The starting design was an antibody Fv modelled against small ribosomal subunit protein uS9 from Amoebophilus asiaticus. All structures and binding outcomes here were computed, not measured.

Target: MEIINAVGRRKTSIARIYLSNGKGDISINKTSLEKYFPSEAIITLVKQPLQQIEAIDQYDIKINVKGGGFKGQAEAVRLGIARALCEVNPSFRPSLKKEGFLTRDSRMVERKKYGHKKARKSFQFSKR

Starting design: VH: QVQLVQSGAEVKKPGSSVKVSCKASGGSFDEDLISWVRQAPGQGLEYLGEVAPGVDMANYNKKFKGRVTITADKSTSTAYMELSSLRSEDTAVYYCARGRIIFDYNPHSDLYWGQGTMVTVSS VL: DVVMTQSPLSLPVTLGQPASISCRSSQSVVSYIGINKLNWFQQRPGQSPRRLIYKASNRASGVPDRFSGSGSGTDFTLKISRVEAEDVGVYYCMQNLGLSATFGQGTKLEIK

Predicted structure:
């Protein structure tokens, strides 16, 4: 068994993830997840990859994050955790990818949707 | 120059505990990954666990079911492995090995090994 | 648990001749980005182990180029192109995929 390390990035935020077997303890910059982030919504965003694979209480995770604001940091952390989980077990990757937890840039998802805007715009305008 | 120096040989009675030290010199201890491996006489290598001193995180081989505790003291650049409830089959040479935490799959670091510590468990 | 099985367990070789050691894992040791998490170690008599190969085929620093690793997935091979007297010892494969690390049984290389 080895300690897993991974990196997540979002804009100017960089998160370094250390993961081991454990009981679900998560710390960020030497403080608890709940003390570090200002809102429950952001805390929930960080935990999404663990919830997706039903592993909330399986791993201990320590995180060093810097740069950007809390939302950018939380997204960098979420990506880093998702990557670390894929290192733990490659079979986690399809589920995590499907939910978008392995994508670095949400604007890429928006640009893809913009590519279909032509069809949606004609559908919306033609109704009522 | 990177070196790992382990504590001396020990003779222990069954049911007791042993704590082996591994002192690192050279380089930065905060970026290290210190692993522990043992080798019973005439037998192969067996992984026990590891510690990342910079983040104070340890990971363990589940086979030992909580008998192993691995820690680090950054002020002395020393890692420790403690094995409790000793049995005769725990008789082995215990090695520490020093690597680096690598985030981007760049194979930047070598593994350095301590000299080994003989632990004998006998009545 | 990932079981690592080496073959042969004893390998007598004539000085100057090639040697080949096989390692098979009970399941794939490939990471999610396609990296084989497979290492080879050498332990000379009376010495600590040292790493020869990481990521299945990369030589560690200071390892002579007569040592080479190959294979992927579950089947791996360590080769020594021309065995020298200093190569006597025991060779171990080891997987470190995820949070797991397990060694093979070892292959004792001897000069005939």
């Amino acid at each position: 068994m080895e300690i897993i390390n991974a990196v997540g990035r979002r804009k100017t935020s960089i998160a370094r993830i250390y993961l081991s077997n454990g009981k679900g303890d998560i710390s960020i910059n030497k403080t608890s997840l709940e003390k570090y982030f200002p809102s429950e919504a952001i805390i929930t965003l960080v935990k999404q990859p663990l919830q997706q694979i039903e592993a909330i209480d399986q791993y201990d995770i320590k995180i060093n994050v810097k740069g950007g604001g809390f939302k950018g940091q939380a997204e960098a952390v979420r990506l880093g955790i998702a990557r670390a989980l894929c290192e733990v077990n490659p079979s986690f990757r399809p589920s995590l990818k499907k939910e978008g937890f392995l994508t670095r840039d949400s604007r890429m998802v928006e640009r893809k949707k913009y590519g279909h805007k032509k069809a949606r715009k004609s559908f919306q305008f033609s109704k009522r | 120059q990177v070196q790992l120096v382990q504590s001396g040989a020990e003779v222990k009675k069954p049911g007791s505990s042993v704590k082996v030290s591994c002192k690192a010199s050279g380089g930065s201890f905060d970026e290290d990954l210190i692993s522990w491996v043992r080798q019973a006489p005439g037998q192969g290598l067996e992984y026990l666990g590891e510690v990342a001193p910079g983040v104070d995180m340890a990971n363990y081989n589940k086979k030992f079911k909580g008998r192993v505790t691995i820690t680090a003291d950054k002020s002395t650049s020393t890692a420790y492995m403690e094995l409790s409830s000793l049995r005769s089959e725990d008789t082995a040479v215990y090695y520490c090995a020093r690597g680096r935490i690598i985030f981007d799959y760049n194979p930047h670091s070598d593994l350095y090994w301590g000299q080994g510590t003989m632990v004998t468990v006998s009545s | 648990d990932v079981v690592m099985t080496q073959s042969p367990l004893s390998l007598p070789v004539t000085l100057g001749q090639p040697a080949s050691i096989s390692c098979r894992s009970s399941q794939s040791v490939v990471s999610y980005i396609g990296i084989n998490k497979l290492n080879w170690f050498q332990q000379r008599p009376g010495q600590s182990p040292r790493r020869l190969i990481y990521k299945a085929s990369n030589r560690a620093s200071g390892v002579p180029d007569r040592f080479s690793g190959s294979g992927s997935g579950t089947d791996f091979t360590l080769k020594i192109s021309r065995v020298e007297a200093e190569d006597v010892g025991v060779y171990y494969c080891m997987q470190n995929l995820g949070l797991s690390a397990t060694f093979g049984q070892g292959t004792k290389l001897e000069i005939k």

Numbering runs sequentially along each chain. Binder residues are marked HC (heavy chain) or LC (light chain), and unmarked residues are the target's.

The Fv sat over the target's N-terminus and neighbouring strands. In CDR-H2, HC M57 lay across I3, Y18 to S20 and D60 to K62, while HC I101 and HC F103 of CDR-H3 covered N5 and Y18. LC L99 reached I4, L19, Y59 and V88, and LC Y32 rested on a helical patch around E87.

## Round 1: HC 58 and 100

Given HC A58->T + HC R100->K, the binder was predicted to bind about as well as the start. HC T58 kept the backbone hydrogen bond to S20, which needs no particular side chain, and neither residue at HC 100 made steady target contact. The start remained the current lead.

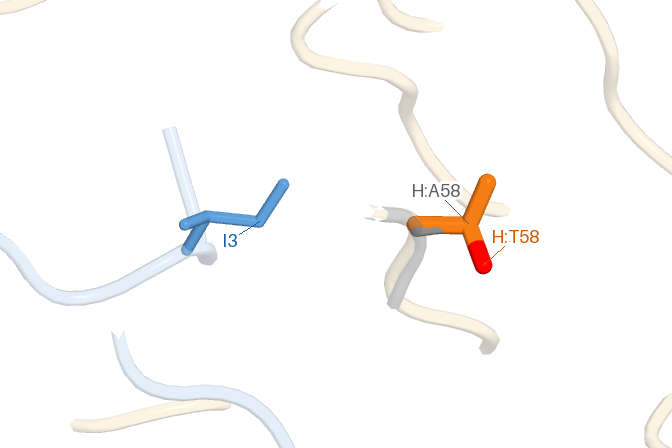
HC A58->T beside target I3, with the old side chain gray, the new one orange and the target blue. Here and below, any dashes link polar atoms that lie close in one sampled model; the discussion ignores those that don't recur across predictions.

## Round 2: HC 100 and 107

The computed outcome for HC R100->P + HC P107->K, against the current lead, was a large loss. Neither original residue had steadily touched the target, and the variant could not be placed reliably. Adding one proline and removing another may have reshaped CDR-H3.

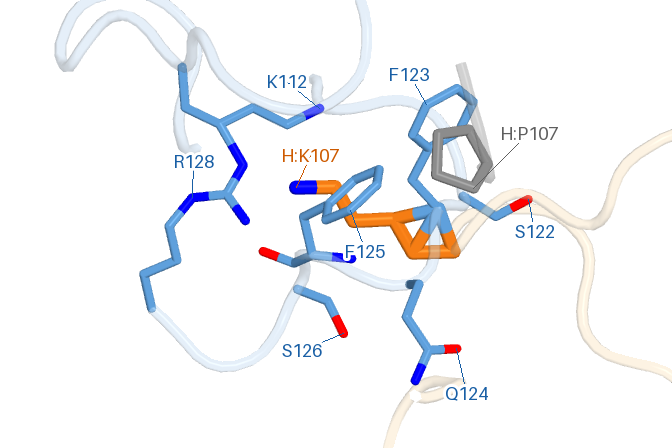
HC P107->K near target K112, F123 and F125, with the old binder overlaid on the new pose.

## Round 3: HC 103 and LC 31

What HC F103->V + LC S31->Y did to predicted binding was reduce it sharply. HC F103 had covered N5, A6, V7, R16 and Y18, while LC S31 only grazed E87 and P90. With no dependable pose, lost aromatic packing and added CDR-L1 bulk both remained plausible causes.

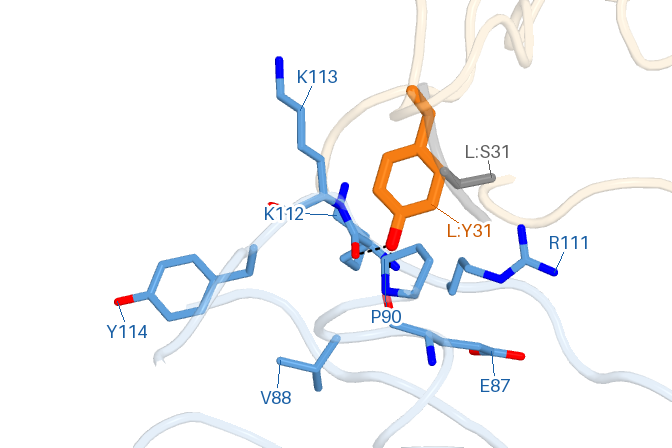
LC S31->Y with target residues including E87, V88 and P90.

## Round 4: LC 32 and 98

With LC Y32->R + LC G98->Y, the binder was expected to bind far worse. LC Y32 had lain against C86, E87, P90 and R93, and LC G98 had brushed E2, I4, E87 and V88. The new placement was uncertain; removing one ring or crowding in the other could each have hurt.

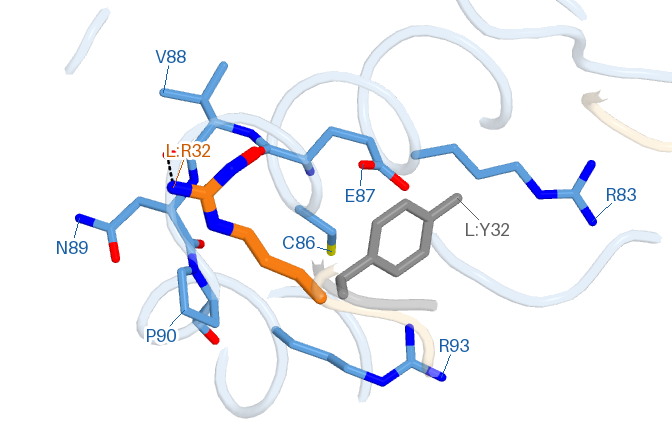
LC Y32->R among target R83, C86, E87, P90 and R93.

## Round 5: HC 59

For HC N59->M, the modelled result was a loss relative to the current lead. Methionine packed against M1, E2, I3 and S20 but could not replace asparagine's hydrogen bond to the N21 backbone. The HC A58 bond to S20 also disappeared, suggesting that polar contacts mattered more here than extra packing.

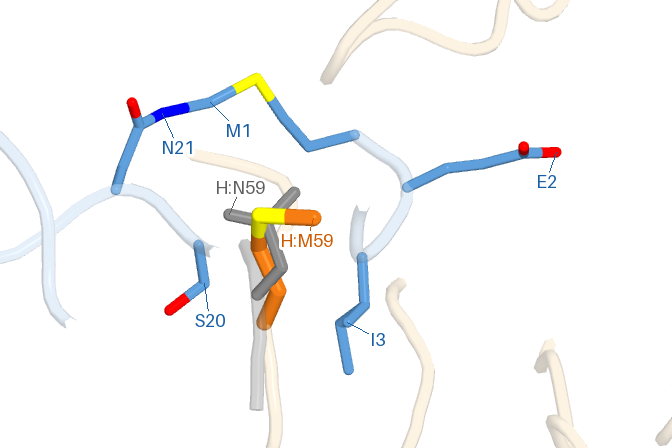
HC N59->M with target M1, E2, I3, S20 and N21.

## Round 6: LC 33

The effect of LC I33->R on predicted binding was to improve it. Isoleucine at this CDR-L1 position had no steady partner, whereas arginine formed a salt bridge with E87. That pairing apparently outweighed the nearby positive charge of R83. HC N59 also gained a hydrogen bond to N21, and this variant became the current lead.

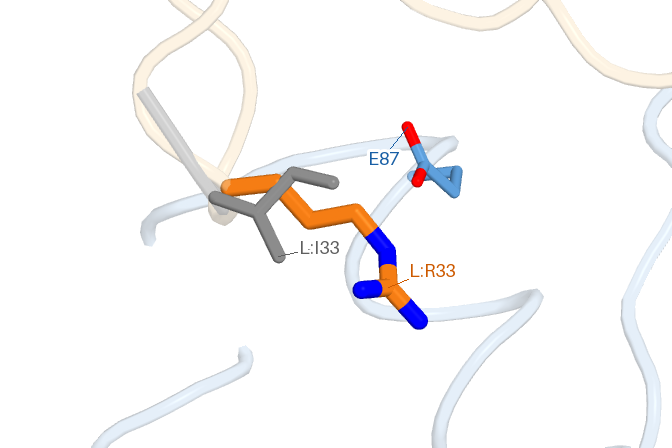
LC I33->R beside target E87.

## Round 7: LC 98

Given LC G98->F, the current lead was predicted to bind far worse. Glycine had lightly touched M1, E2, I4, E87 and V88; phenylalanine met N89 and made a backbone hydrogen bond with V88. Meanwhile, HC E50 lost its bond to the E2 backbone. Fitting a ring into CDR-L3 probably shifted the wider interface.

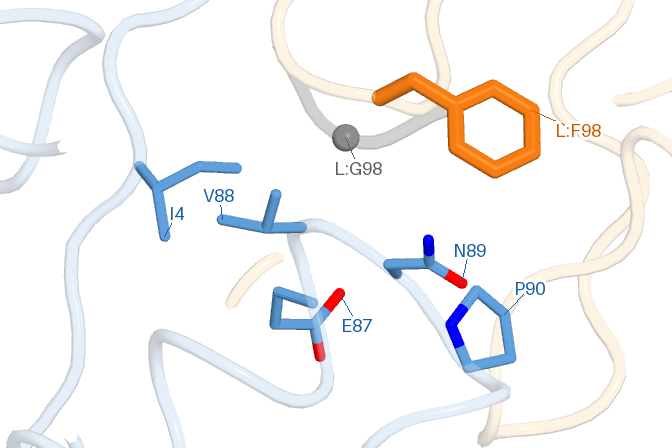
LC G98->F with target I4, E87, V88, N89 and P90.

## Round 8: LC 99

The computed outcome for LC L99->F was a large loss against the current lead. Phenylalanine retained leucine's packing partners and added backbone hydrogen bonds with M1 and E2, so local contacts did not explain it. The larger ring may have disturbed CDR-H2, where HC E50 lost its E2 backbone bond and sat near that residue's like charge.

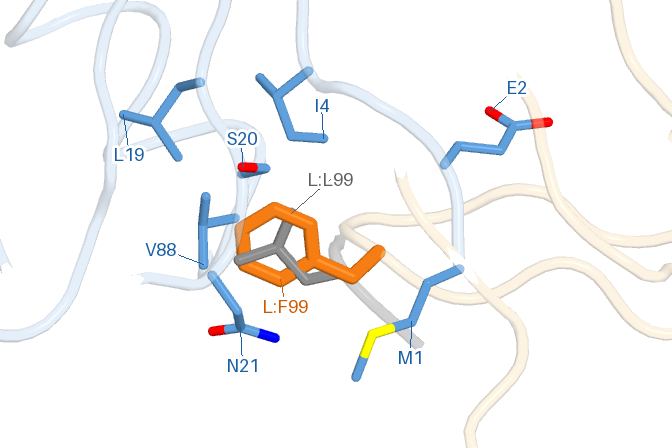
LC L99->F among target M1, E2, I4, L19 and V88.

## Round 9: HC 33

What HC L33->K did to modelled binding was strengthen it. This CDR-H1 leucine had rested against E2 and I3, whereas lysine hydrogen-bonded to the I3 backbone. A positive charge may also have suited the acidic surroundings of E2 and HC E50. The mutation joined LC R33 in the current lead.

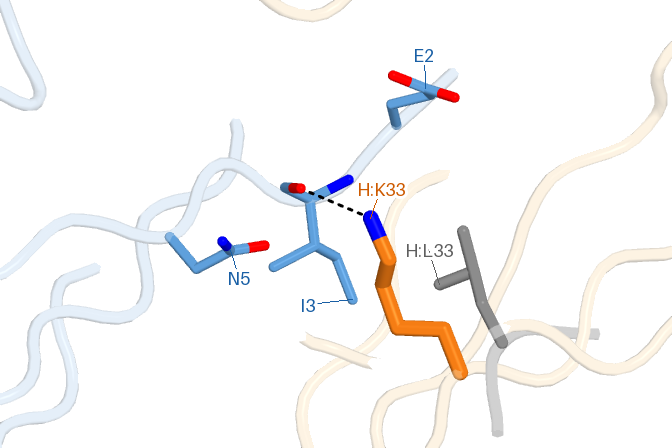
HC L33->K near target E2, I3 and N5.

## Round 10: HC 103

With HC F103->L, the binder was expected to bind worse than the current lead. Leucine touched N5, A6 and V7 but gave up R16 and Y18, and new salt bridges elsewhere did not compensate. The broad aromatic ring seemed better able to span both strands.

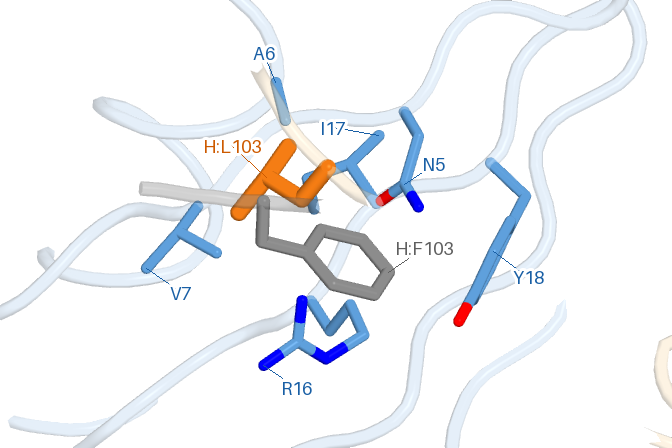
HC F103->L over target N5 to V7 and R16 to Y18.

## Round 11: LC 98 and 99

For LC G98->K + LC L99->M, the predicted result was a heavy loss. LC L99 had nestled against I4, L19, S20, Y59 and V88, with LC G98 skimming the surface beside it. No trustworthy pose emerged. Crowding at LC 98 would fit round 7, but the two mutations could not be separated.

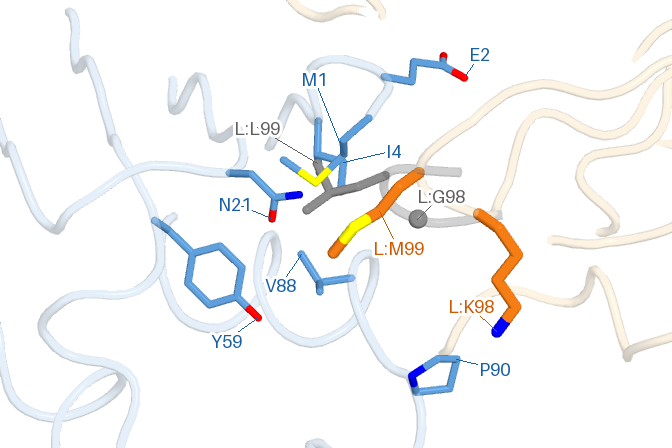
LC G98->K + LC L99->M with target residues including E2, I4, Y59 and V88.

## Round 12: HC 56

HC D56->Q did essentially nothing to computed binding. Both residues hydrogen-bonded to K62 through their backbone, which probably explained the tolerance. The HC K33 bond to I3 dropped out as others appeared, and the current lead was unchanged.

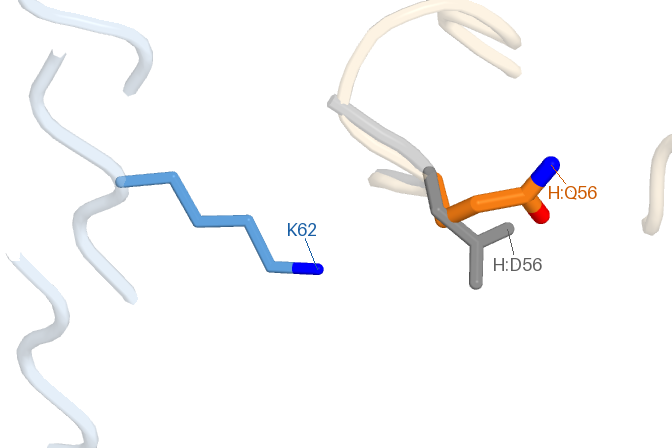
HC D56->Q beside target K62.

## Round 13: LC 98

Given LC G98->Y alone, the current lead was predicted to bind far worse. Glycine's glancing contacts gave way to an unresolved placement. Like phenylalanine, tyrosine seemed too large for this position, which might also have accounted for round 4.

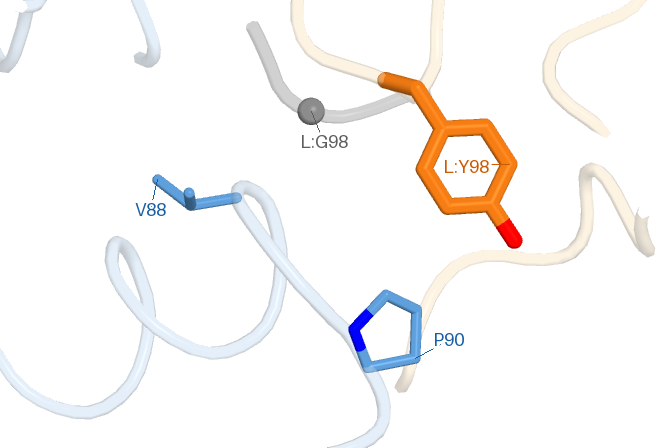
LC G98->Y near target V88 and P90, with the old binder overlaid on the new pose.

## Round 14: HC 99 and LC 29

The modelled outcome for HC G99->S + LC V29->I was a slight gain over the current lead. Neither position held steady target contact before or after, and HC K33 lost its bond to I3, so the contacts offered no explanation. Both mutations were carried forward.

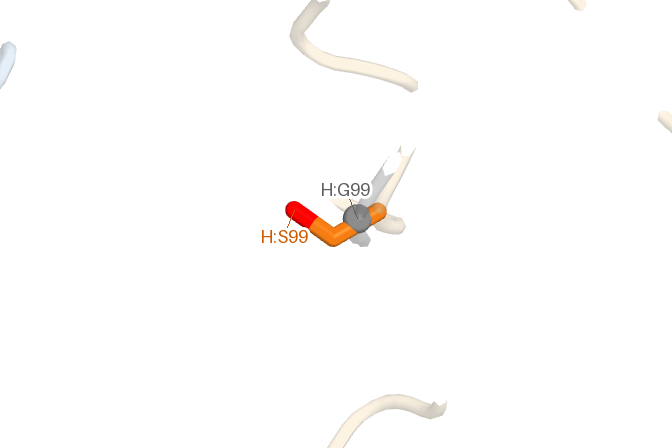
HC G99->S, with no target residue close enough to draw.

## Resulting design

The best design carried HC L33->K + HC G99->S + LC V29->I + LC I33->R. Its predicted binding was far better than the start's, and its interface was modelled with confidence.

Final design: VH: QVQLVQSGAEVKKPGSSVKVSCKASGGSFDEDKISWVRQAPGQGLEYLGEVAPGVDMANYNKKFKGRVTITADKSTSTAYMELSSLRSEDTAVYYCARSRIIFDYNPHSDLYWGQGTMVTVSS VL: DVVMTQSPLSLPVTLGQPASISCRSSQSIVSYRGINKLNWFQQRPGQSPRRLIYKASNRASGVPDRFSGSGSGTDFTLKISRVEAEDVGVYYCMQNLGLSATFGQGTKLEIK

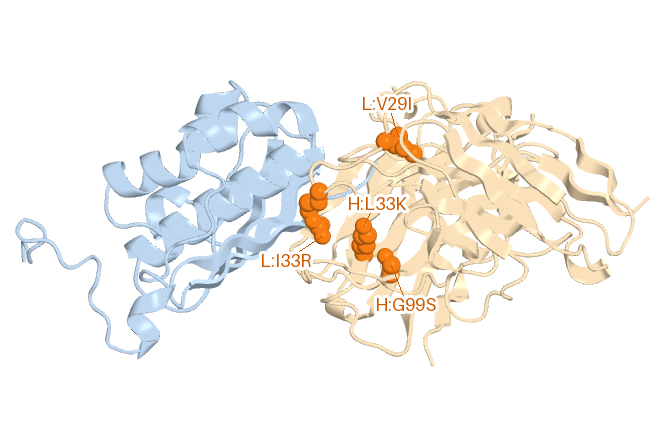
The whole final complex, with the target pale blue, the binder pale orange and side chains differing from the start as orange spheres.

The predictions favored an aromatic ring at HC 103 spanning N5 to V7, R16 and Y18, and leucine at LC 99 against I4, L19, Y59 and V88. HC M57 and LC Y32 also packed broadly, although neither was varied alone. Around these, the preferred residues were a hydrogen-bonding asparagine at HC 59, arginine at LC 33 paired with E87, and lysine at HC 33, whose benefit did not seem to require a lasting bond to I3.

HC 56 and HC 58, which bonded through their backbones, tolerated the substitutions tried. The predictions argued against added bulk in CDR-L3: phenylalanine at LC 99 and every variant replacing LC G98 fared far worse. The paired proline changes in CDR-H3 were likewise disfavored.